The target is an HMA domain-containing protein from Haematospirillum.

Target sequence: MAELTIKISGMTCSGCARTVEKAVMGIPGVTSARVDLSRQEVTLEAQETLQLSTVQKAVEQAGFDIRAD

Starting nanobody, numbered sequentially along the chain: DVQLVESGGGSVQAGGSLRLSCAASGKPISNFIHGWFRQAPGKEREGVAAGTGSDAITYYADSVKGRFTVSLDNAENTVYLQMNSLKPEDTALYYCAANSNGLFSLTDLSVWDYWGQGTQVTVSS

Co-folded model of the target and the binder:
Amino acid sequence: MAELTIKISGMTCSGCARTVEKAVMGIPGVTSARVDLSRQEVTLEAQETLQLSTVQKAVEQAGFDIRAD
Amino acid sequence: DVQLVESGGGSVQAGGSLRLSCAASGKPISNFIHGWFRQAPGKEREGVAAGTGSDAITYYADSVKGRFTVSLDNAENTVYLQMNSLKPEDTALYYCAANSNGLFSLTDLSVWDYWGQGTQVTVSS
Repeated sequence: MAELTIKISGMTCSGCARTVEKAVMGIPGVTSARVDLSRQEVTLEAQETLQLSTVQKAVEQAGFDIRAD
Repeated sequence: DVQLVESGGGSVQAGGSLRLSCAASGKPISNFIHGWFRQAPGKEREGVAAGTGSDAITYYADSVKGRFTVSLDNAENTVYLQMNSLKPEDTALYYCAANSNGLFSLTDLSVWDYWGQGTQVTVSS
């Protein structure tokens, strides 16, 4: 299993966090997701080869952007 | 065409630090997913760390989490692996890898299009 950390912009409230969590959990192969609002990050566990564009699309369709630091 | 060249390997005592560099040529590092792999004698090559071209999505193996950090220098077109609190178990030949197809896999090494020749890291107790 692999644990990936994704930086999210615009995730500033608990409702936003729940929306992102649901979006990430909908990606095939993702088994868990944890949101850290103070860091604006979600950490997911996945068991398979993962197309990172699928992760980006899921986050964007939920209304958020992946943050570049 | 794309070439990757690792440097920064060497010998260090347990608890020490090293920074590996992976200099890329041909295309900007922002276009790739970057990975670091290692292979100890008699073992299979294993994934250690990875990141997107902005490090907005990152991965670390459990065995190195909290000790190793990936970073980028776009001006030098170089990816780094900072290795702290090194252990004898970290002794291996370290390779950098890249792909532009967006696939992340630690078990299917064929998804990585470009590989360096490796740099040796030796940690003595």

All structures, and the effects of all mutations on binding, are computed rather than measured.

According to the prediction, the Ile57Phe mutant binds the target about as well as the starting design. In CDR2, Ile57 lies against the target's strand residues Leu4 and Ile6. The phenyl ring keeps both contacts and also reaches target Leu52, Val55 and Ile66. This hydrophobic patch appears to accommodate a larger group without rewarding it, and the starting sequence remains the working design.

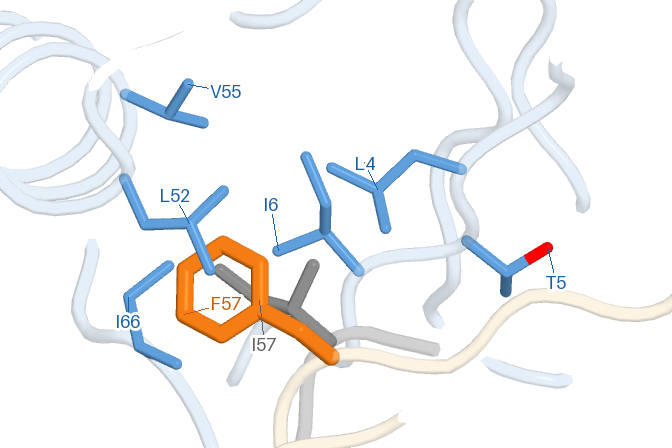
Ile57Phe near target Leu4, Ile6, Leu52, Val55 and Ile66, with the old side chain in gray, the new one in orange and target residues in blue. The close-ups each come from a single predicted structure, whose polar contacts are dashed; some don't hold up in repeat predictions, and the text doesn't count them.

Thr52Trp, also in CDR2, gives a large gain in predicted affinity. The threonine only grazes target Leu52, whereas the tryptophan rests against both Leu52 and Gln56 of the target helix. The broad indole probably buries surface that the short side chain leaves uncovered. This mutant becomes the working design.

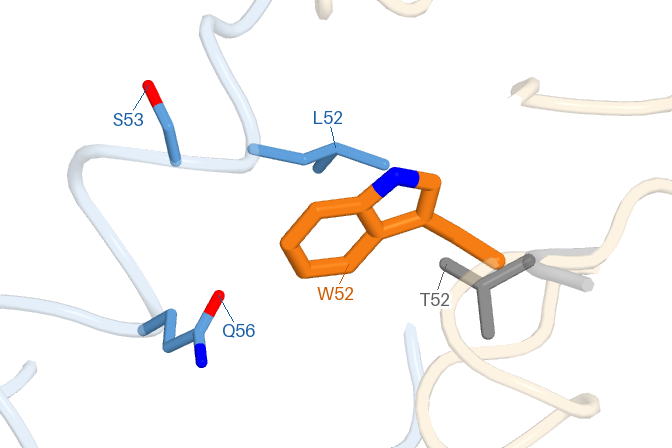
Thr52Trp with target Leu52, Ser53 and Gln56.

Thr107Ser in CDR3 is expected to raise affinity further. Thr107 sits against target Glu48, while the serine makes only light contact with Glu48 and Thr49. Elsewhere, binder Trp52 and Ala56 gain contact with target Ile66, and binder Leu103 gains a backbone hydrogen bond to target Gln51. Removing the methyl group may let the loops settle more closely. The mutation is carried forward.

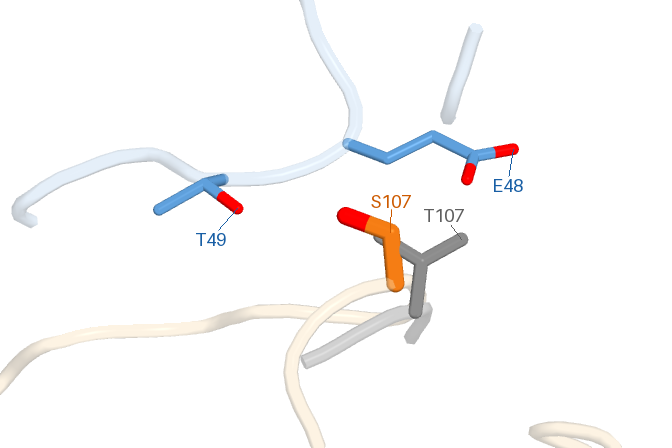
Thr107Ser with target Glu48 and Thr49.

The Asp55Arg/Leu103Tyr mutant is predicted to bind much more weakly than the working design. At CDR2 position 55, either side chain only brushes target Lys7. In CDR3, Tyr103 keeps the leucine's contacts with target Thr49 and Gln51 but lacks its backbone hydrogen bond, and binder Trp52 loses target Ser53, Gln56 and Ile66. This mutant alone cannot apportion the loss, and neither mutation is kept.

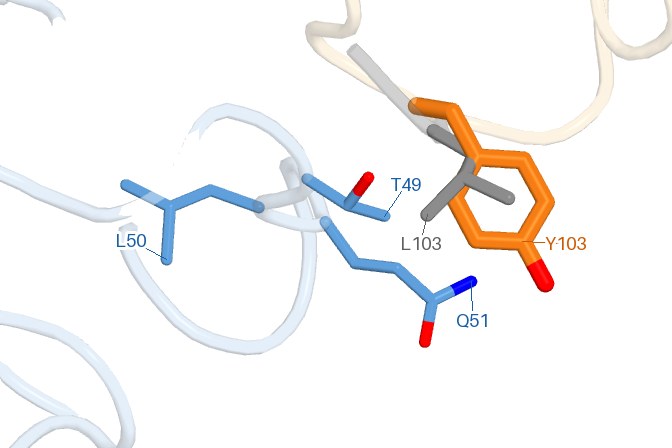
Leu103Tyr in the double mutant, with target Thr49, Leu50 and Gln51.

Leu103Tyr by itself also causes a large predicted loss of affinity and is discarded. Here the tyrosine retains all of the leucine's contacts, including the hydrogen bond, and the only loss is between binder Trp52 and target Ile66. The rigid ring may fit this target loop less well, but the contacts do not explain the size of the effect.

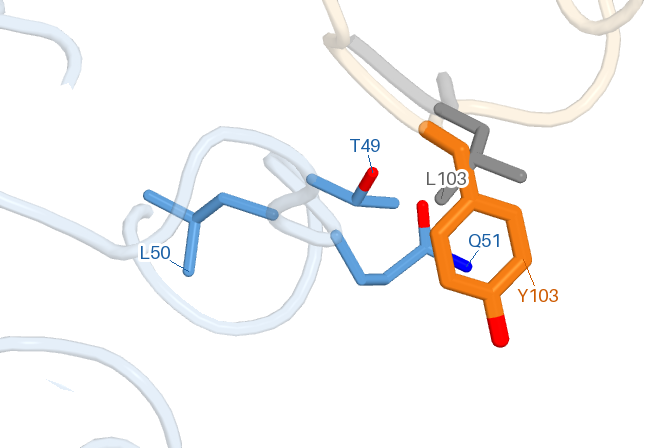
Leu103Tyr with target Thr49, Leu50 and Gln51.

Ala56Pro in CDR2 is expected to lower affinity sharply and is not retained. Ala56 forms a main-chain hydrogen bond with target Lys7 and touches target Ile66 and Arg67. Proline has no amide hydrogen and restricts the backbone, so it plausibly disrupts pairing with the target strand. The mutant cannot be placed reliably on the target, so its own contacts are unknown.

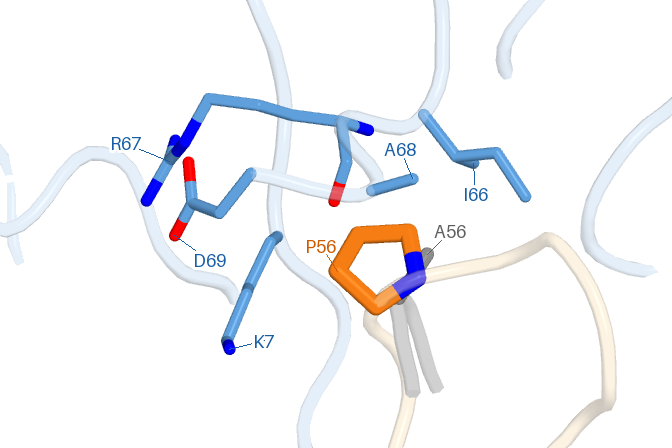
Ala56Pro laid onto the earlier design's pose, with target Lys7, Ile66, Arg67, Ala68 and Asp69.

According to the prediction, the Asp55Arg single mutant binds far worse than the working design, which stays unchanged. The aspartate lies at the fringe of target Lys7, whereas the arginine leans against target Gln56. Binder Trp52 and Ala56 lose target Ile66, and binder Ile57 loses target Val55. Reversing the charge near a lysine may unsettle CDR2 in this background.

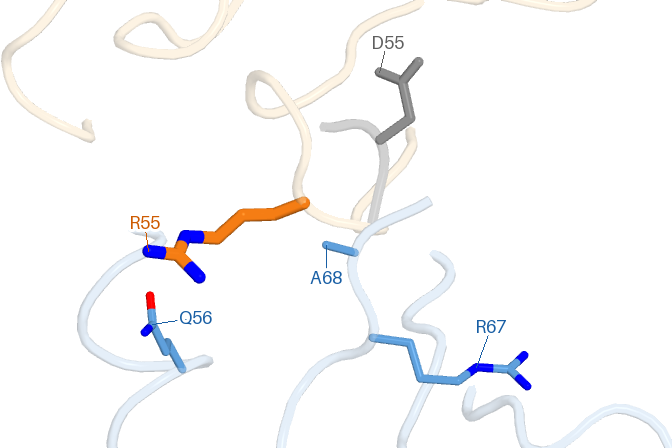
Asp55Arg, with the old binder laid onto the new pose, and target Gln56, Arg67 and Ala68.

The CDR3 pair Gly102Phe/Leu103Asn brings a large loss of predicted affinity and is set aside. In the working design, Gly102 bonds backbone to backbone with target Leu52, and Leu103 covers target Thr49 and Gln51. The mutations add bulk at one close approach and polarity at the next. No dependable pose emerges, and either could be responsible.

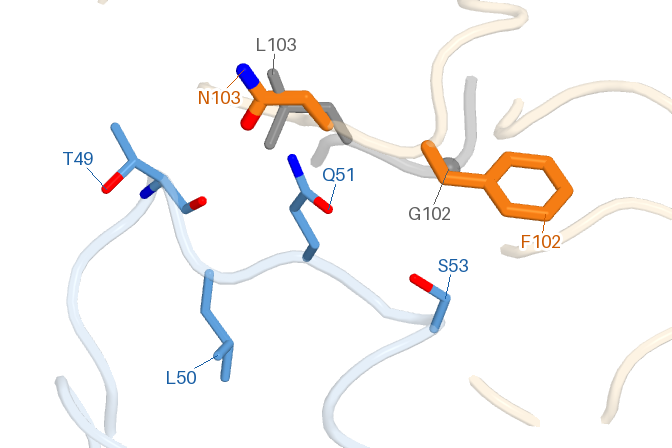
Gly102Phe and Leu103Asn with target Thr49, Leu50, Gln51 and Ser53.

Ile33Ala with Ser105Gly is expected to lower affinity. In CDR1, Ile33 touches target Leu52, which alanine no longer reaches steadily. In CDR3, Ser105 hydrogen-bonds to target Thr49 and the backbone of Glu48, and glycine loses both bonds. Either the nonpolar or the polar loss could account for the result, and the pair is dropped.

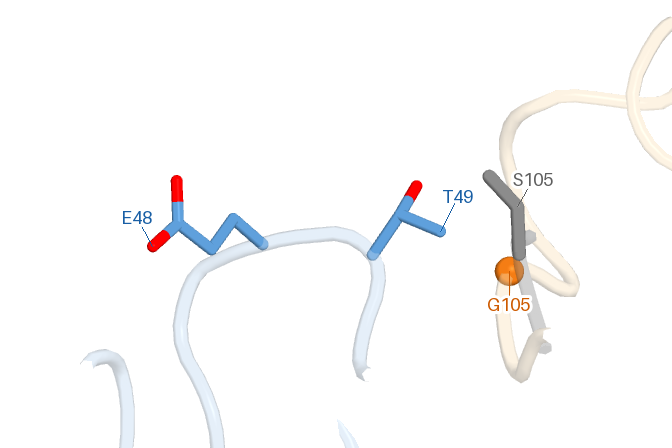
Ser105Gly in the double mutant, with target Glu48 and Thr49.

The Ser105Thr mutant is predicted to bind less well than the working design and is not adopted. Threonine still touches target Thr49 but makes neither of the serine's hydrogen bonds, perhaps because its methyl group misorients the hydroxyl. Binder Ser54 gains hydrogen bonds to target Asp69, while binder Trp52 loses target Ser53, Gln56 and Ile66.

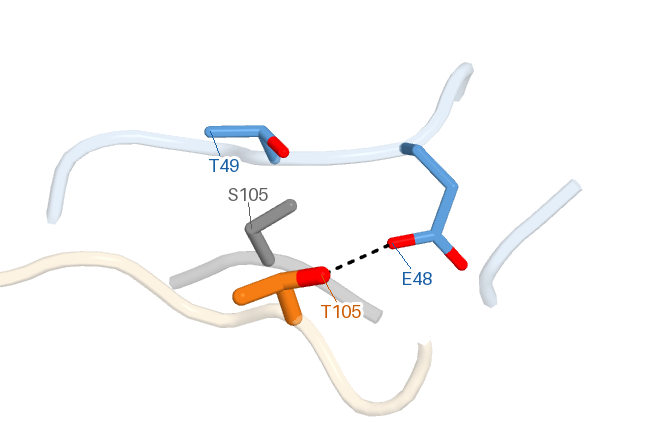
Ser105Thr with target Glu48 and Thr49.

Ile57Leu produces a large drop in predicted affinity, so isoleucine stays. Leucine keeps target Leu4 and Ile6 and exchanges Val55 for Ile66. Binder Asp55 gains a salt bridge to target Lys7, but binder Trp52 again loses target Ser53, Gln56 and Ile66. Since phenylalanine was tolerated before Trp52 was introduced, the cause may be how the side chain's shape positions CDR2, rather than its size.

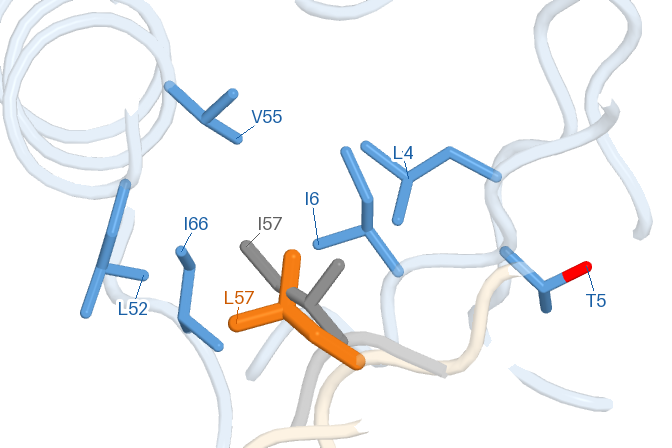
Ile57Leu with target Leu4, Ile6, Leu52, Val55 and Ile66.

Asp55Arg with Tyr59Thr, both in CDR2, is expected to raise affinity, and this mutant becomes the working design. Arg55, like the aspartate, scarcely meets target Lys7. Tyr59 touches target Ala2, whereas Thr59 hydrogen-bonds to the backbone of target Glu3 and contacts Leu4, apparently extending the grip along the strand. Binder Trp52 exchanges target Ser53, Gln56 and Ile66 for Ala68, binder Ser54 gains a main-chain bond to Ala68, and binder Ser105 gains a hydrogen bond to target Glu48. Because Asp55Arg alone is unfavorable, Thr59 probably drives the gain, though it is not tested separately.

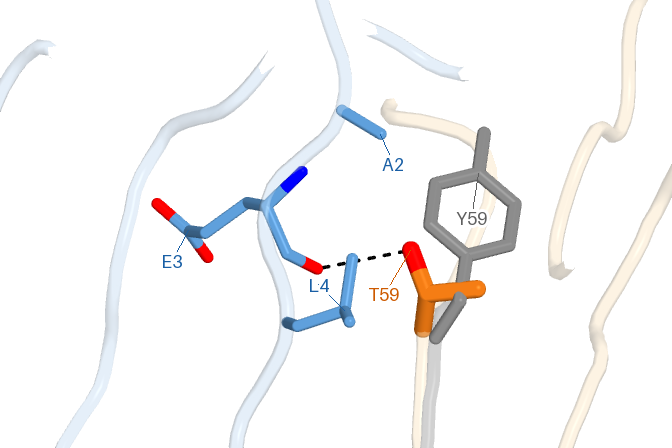
Tyr59Thr in the double mutant, with target Ala2, Glu3 and Leu4.

According to the prediction, the CDR3 mutant Leu106Asn binds much worse than the new working design, and it is discarded. Leu106 only skims target Glu48, and asparagine has no stable target contact. The newly gained contacts of binder Trp52, Ser54 and Ser105 all disappear. The leucine may therefore support the shape of the loop more than the interface itself.

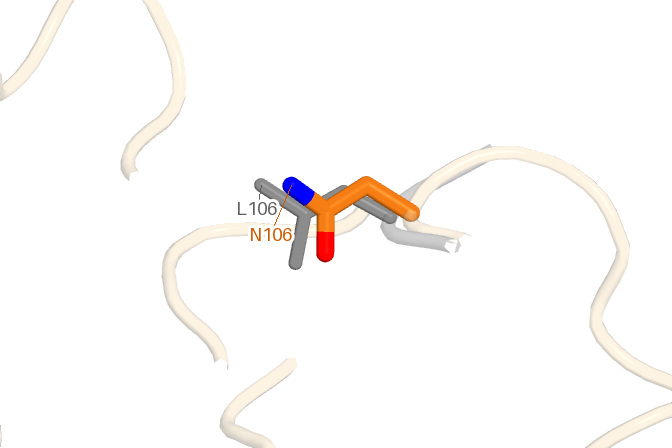
Leu106Asn, with no target residue close enough to be drawn.

Gly102Phe alone results in a large predicted affinity loss, and glycine is retained. Phenylalanine preserves the main-chain bond to target Leu52 and adds side-chain contact with it. However, binder Ile33 loses Leu52, and binder Trp52 and Ser54 lose target Ala68. The ring appears to compete for space that the binder already uses.

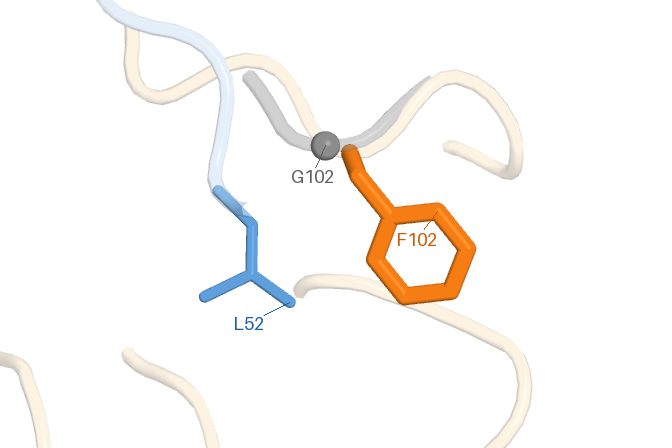
Gly102Phe with target Leu52.

Ile33Val with Thr59Tyr is expected to lower affinity and is not kept. Valine still reaches target Leu52. The restored tyrosine returns to target Ala2, giving up the Glu3 hydrogen bond and the Leu4 contact, and binder Ser105 and Ser107 each lose a bond to target Glu48. This is consistent with a preference for Thr59, although the valine may contribute.

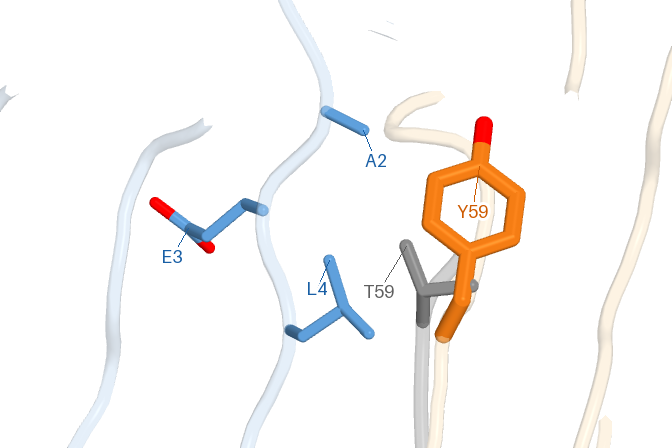
Thr59Tyr in the double mutant, with target Ala2, Glu3 and Leu4.

The CDR3 mutant Asn101Thr/Gly102Leu is predicted to bind more weakly than the working design and is also dropped. Thr101 keeps the asparagine's backbone hydrogen bond to target Gln51. Leu102 behaves like Phe102, touching target Leu52 while binder Ile33 loses it and binder Trp52 and Ser54 lose target Ala68. Binder Arg55 also approaches the like-charged target Lys7. The repeated pattern suggests crowding at position 102, without excluding an effect of Thr101.

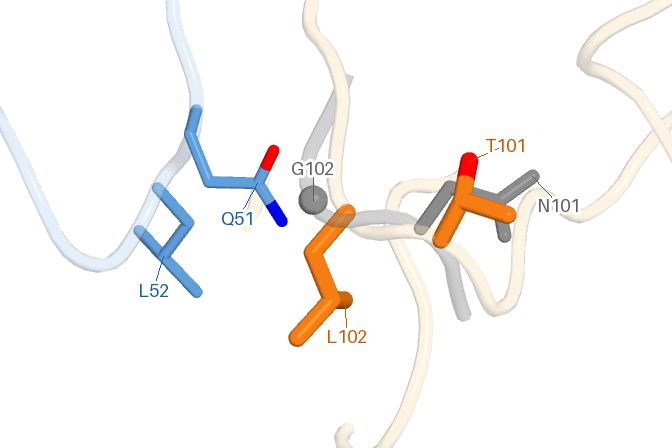
Asn101Thr and Gly102Leu with target Gln51 and Leu52.

Ser54Phe with Thr58Gln in CDR2 leads to a large loss of predicted affinity, leaving the working design unchanged. Phe54 contacts target Asp69 in place of the serine's main-chain bond to Ala68. Gln58 keeps the main-chain bond to target Thr5, but lacks the beta-branching that helps threonine favor a strand. Either change could underlie the loss.

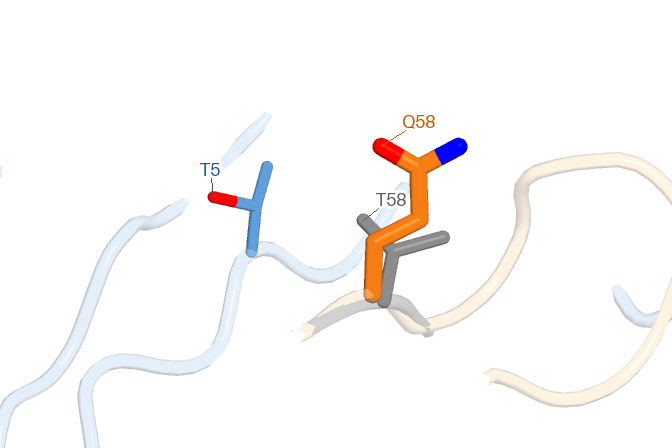
Thr58Gln in the double mutant, with target Thr5.

The best design carries Thr52Trp, Asp55Arg, Tyr59Thr and Thr107Ser. It has a confidently modelled interface and is predicted to bind far better than the starting nanobody.

Final sequence: DVQLVESGGGSVQAGGSLRLSCAASGKPISNFIHGWFRQAPGKEREGVAAGWGSRAITTYADSVKGRFTVSLDNAENTVYLQMNSLKPEDTALYYCAANSNGLFSLSDLSVWDYWGQGTQVTVSS

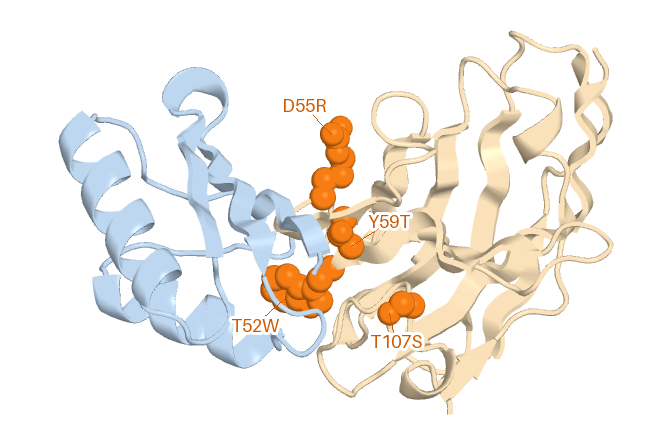
The final complex, with the target in pale blue, the binder in pale orange and the side chains that differ from the start as orange spheres.

The predictions favor a binder whose CDR2 pairs with the target strand, with Ala56, Thr58 and Thr59 hydrogen-bonding to the backbone of target Lys7, Thr5 and Glu3. Binder Ile57 covers target Leu4, Ile6 and Ile66, and framework Lys65 forms a salt bridge with target Glu3. Target Leu52 is best surrounded by nonpolar side chains, namely a large aromatic at binder position 52 together with Ile33 and Phe104. CDR3 does best with glycine at 102, leucines at 103 and 106, and small hydroxyl side chains at 105 and 107 facing target Glu48.

The predictions disfavor proline at binder position 56, leucine at 57, bulk at 102, tyrosine at 103, threonine at 105 and asparagine at 106. Arg55 is accepted only alongside Thr59 and has no demonstrated benefit of its own. Added contacts at one position often coincide with losses elsewhere, so a substitution is best judged by its modelled effect on the whole interface.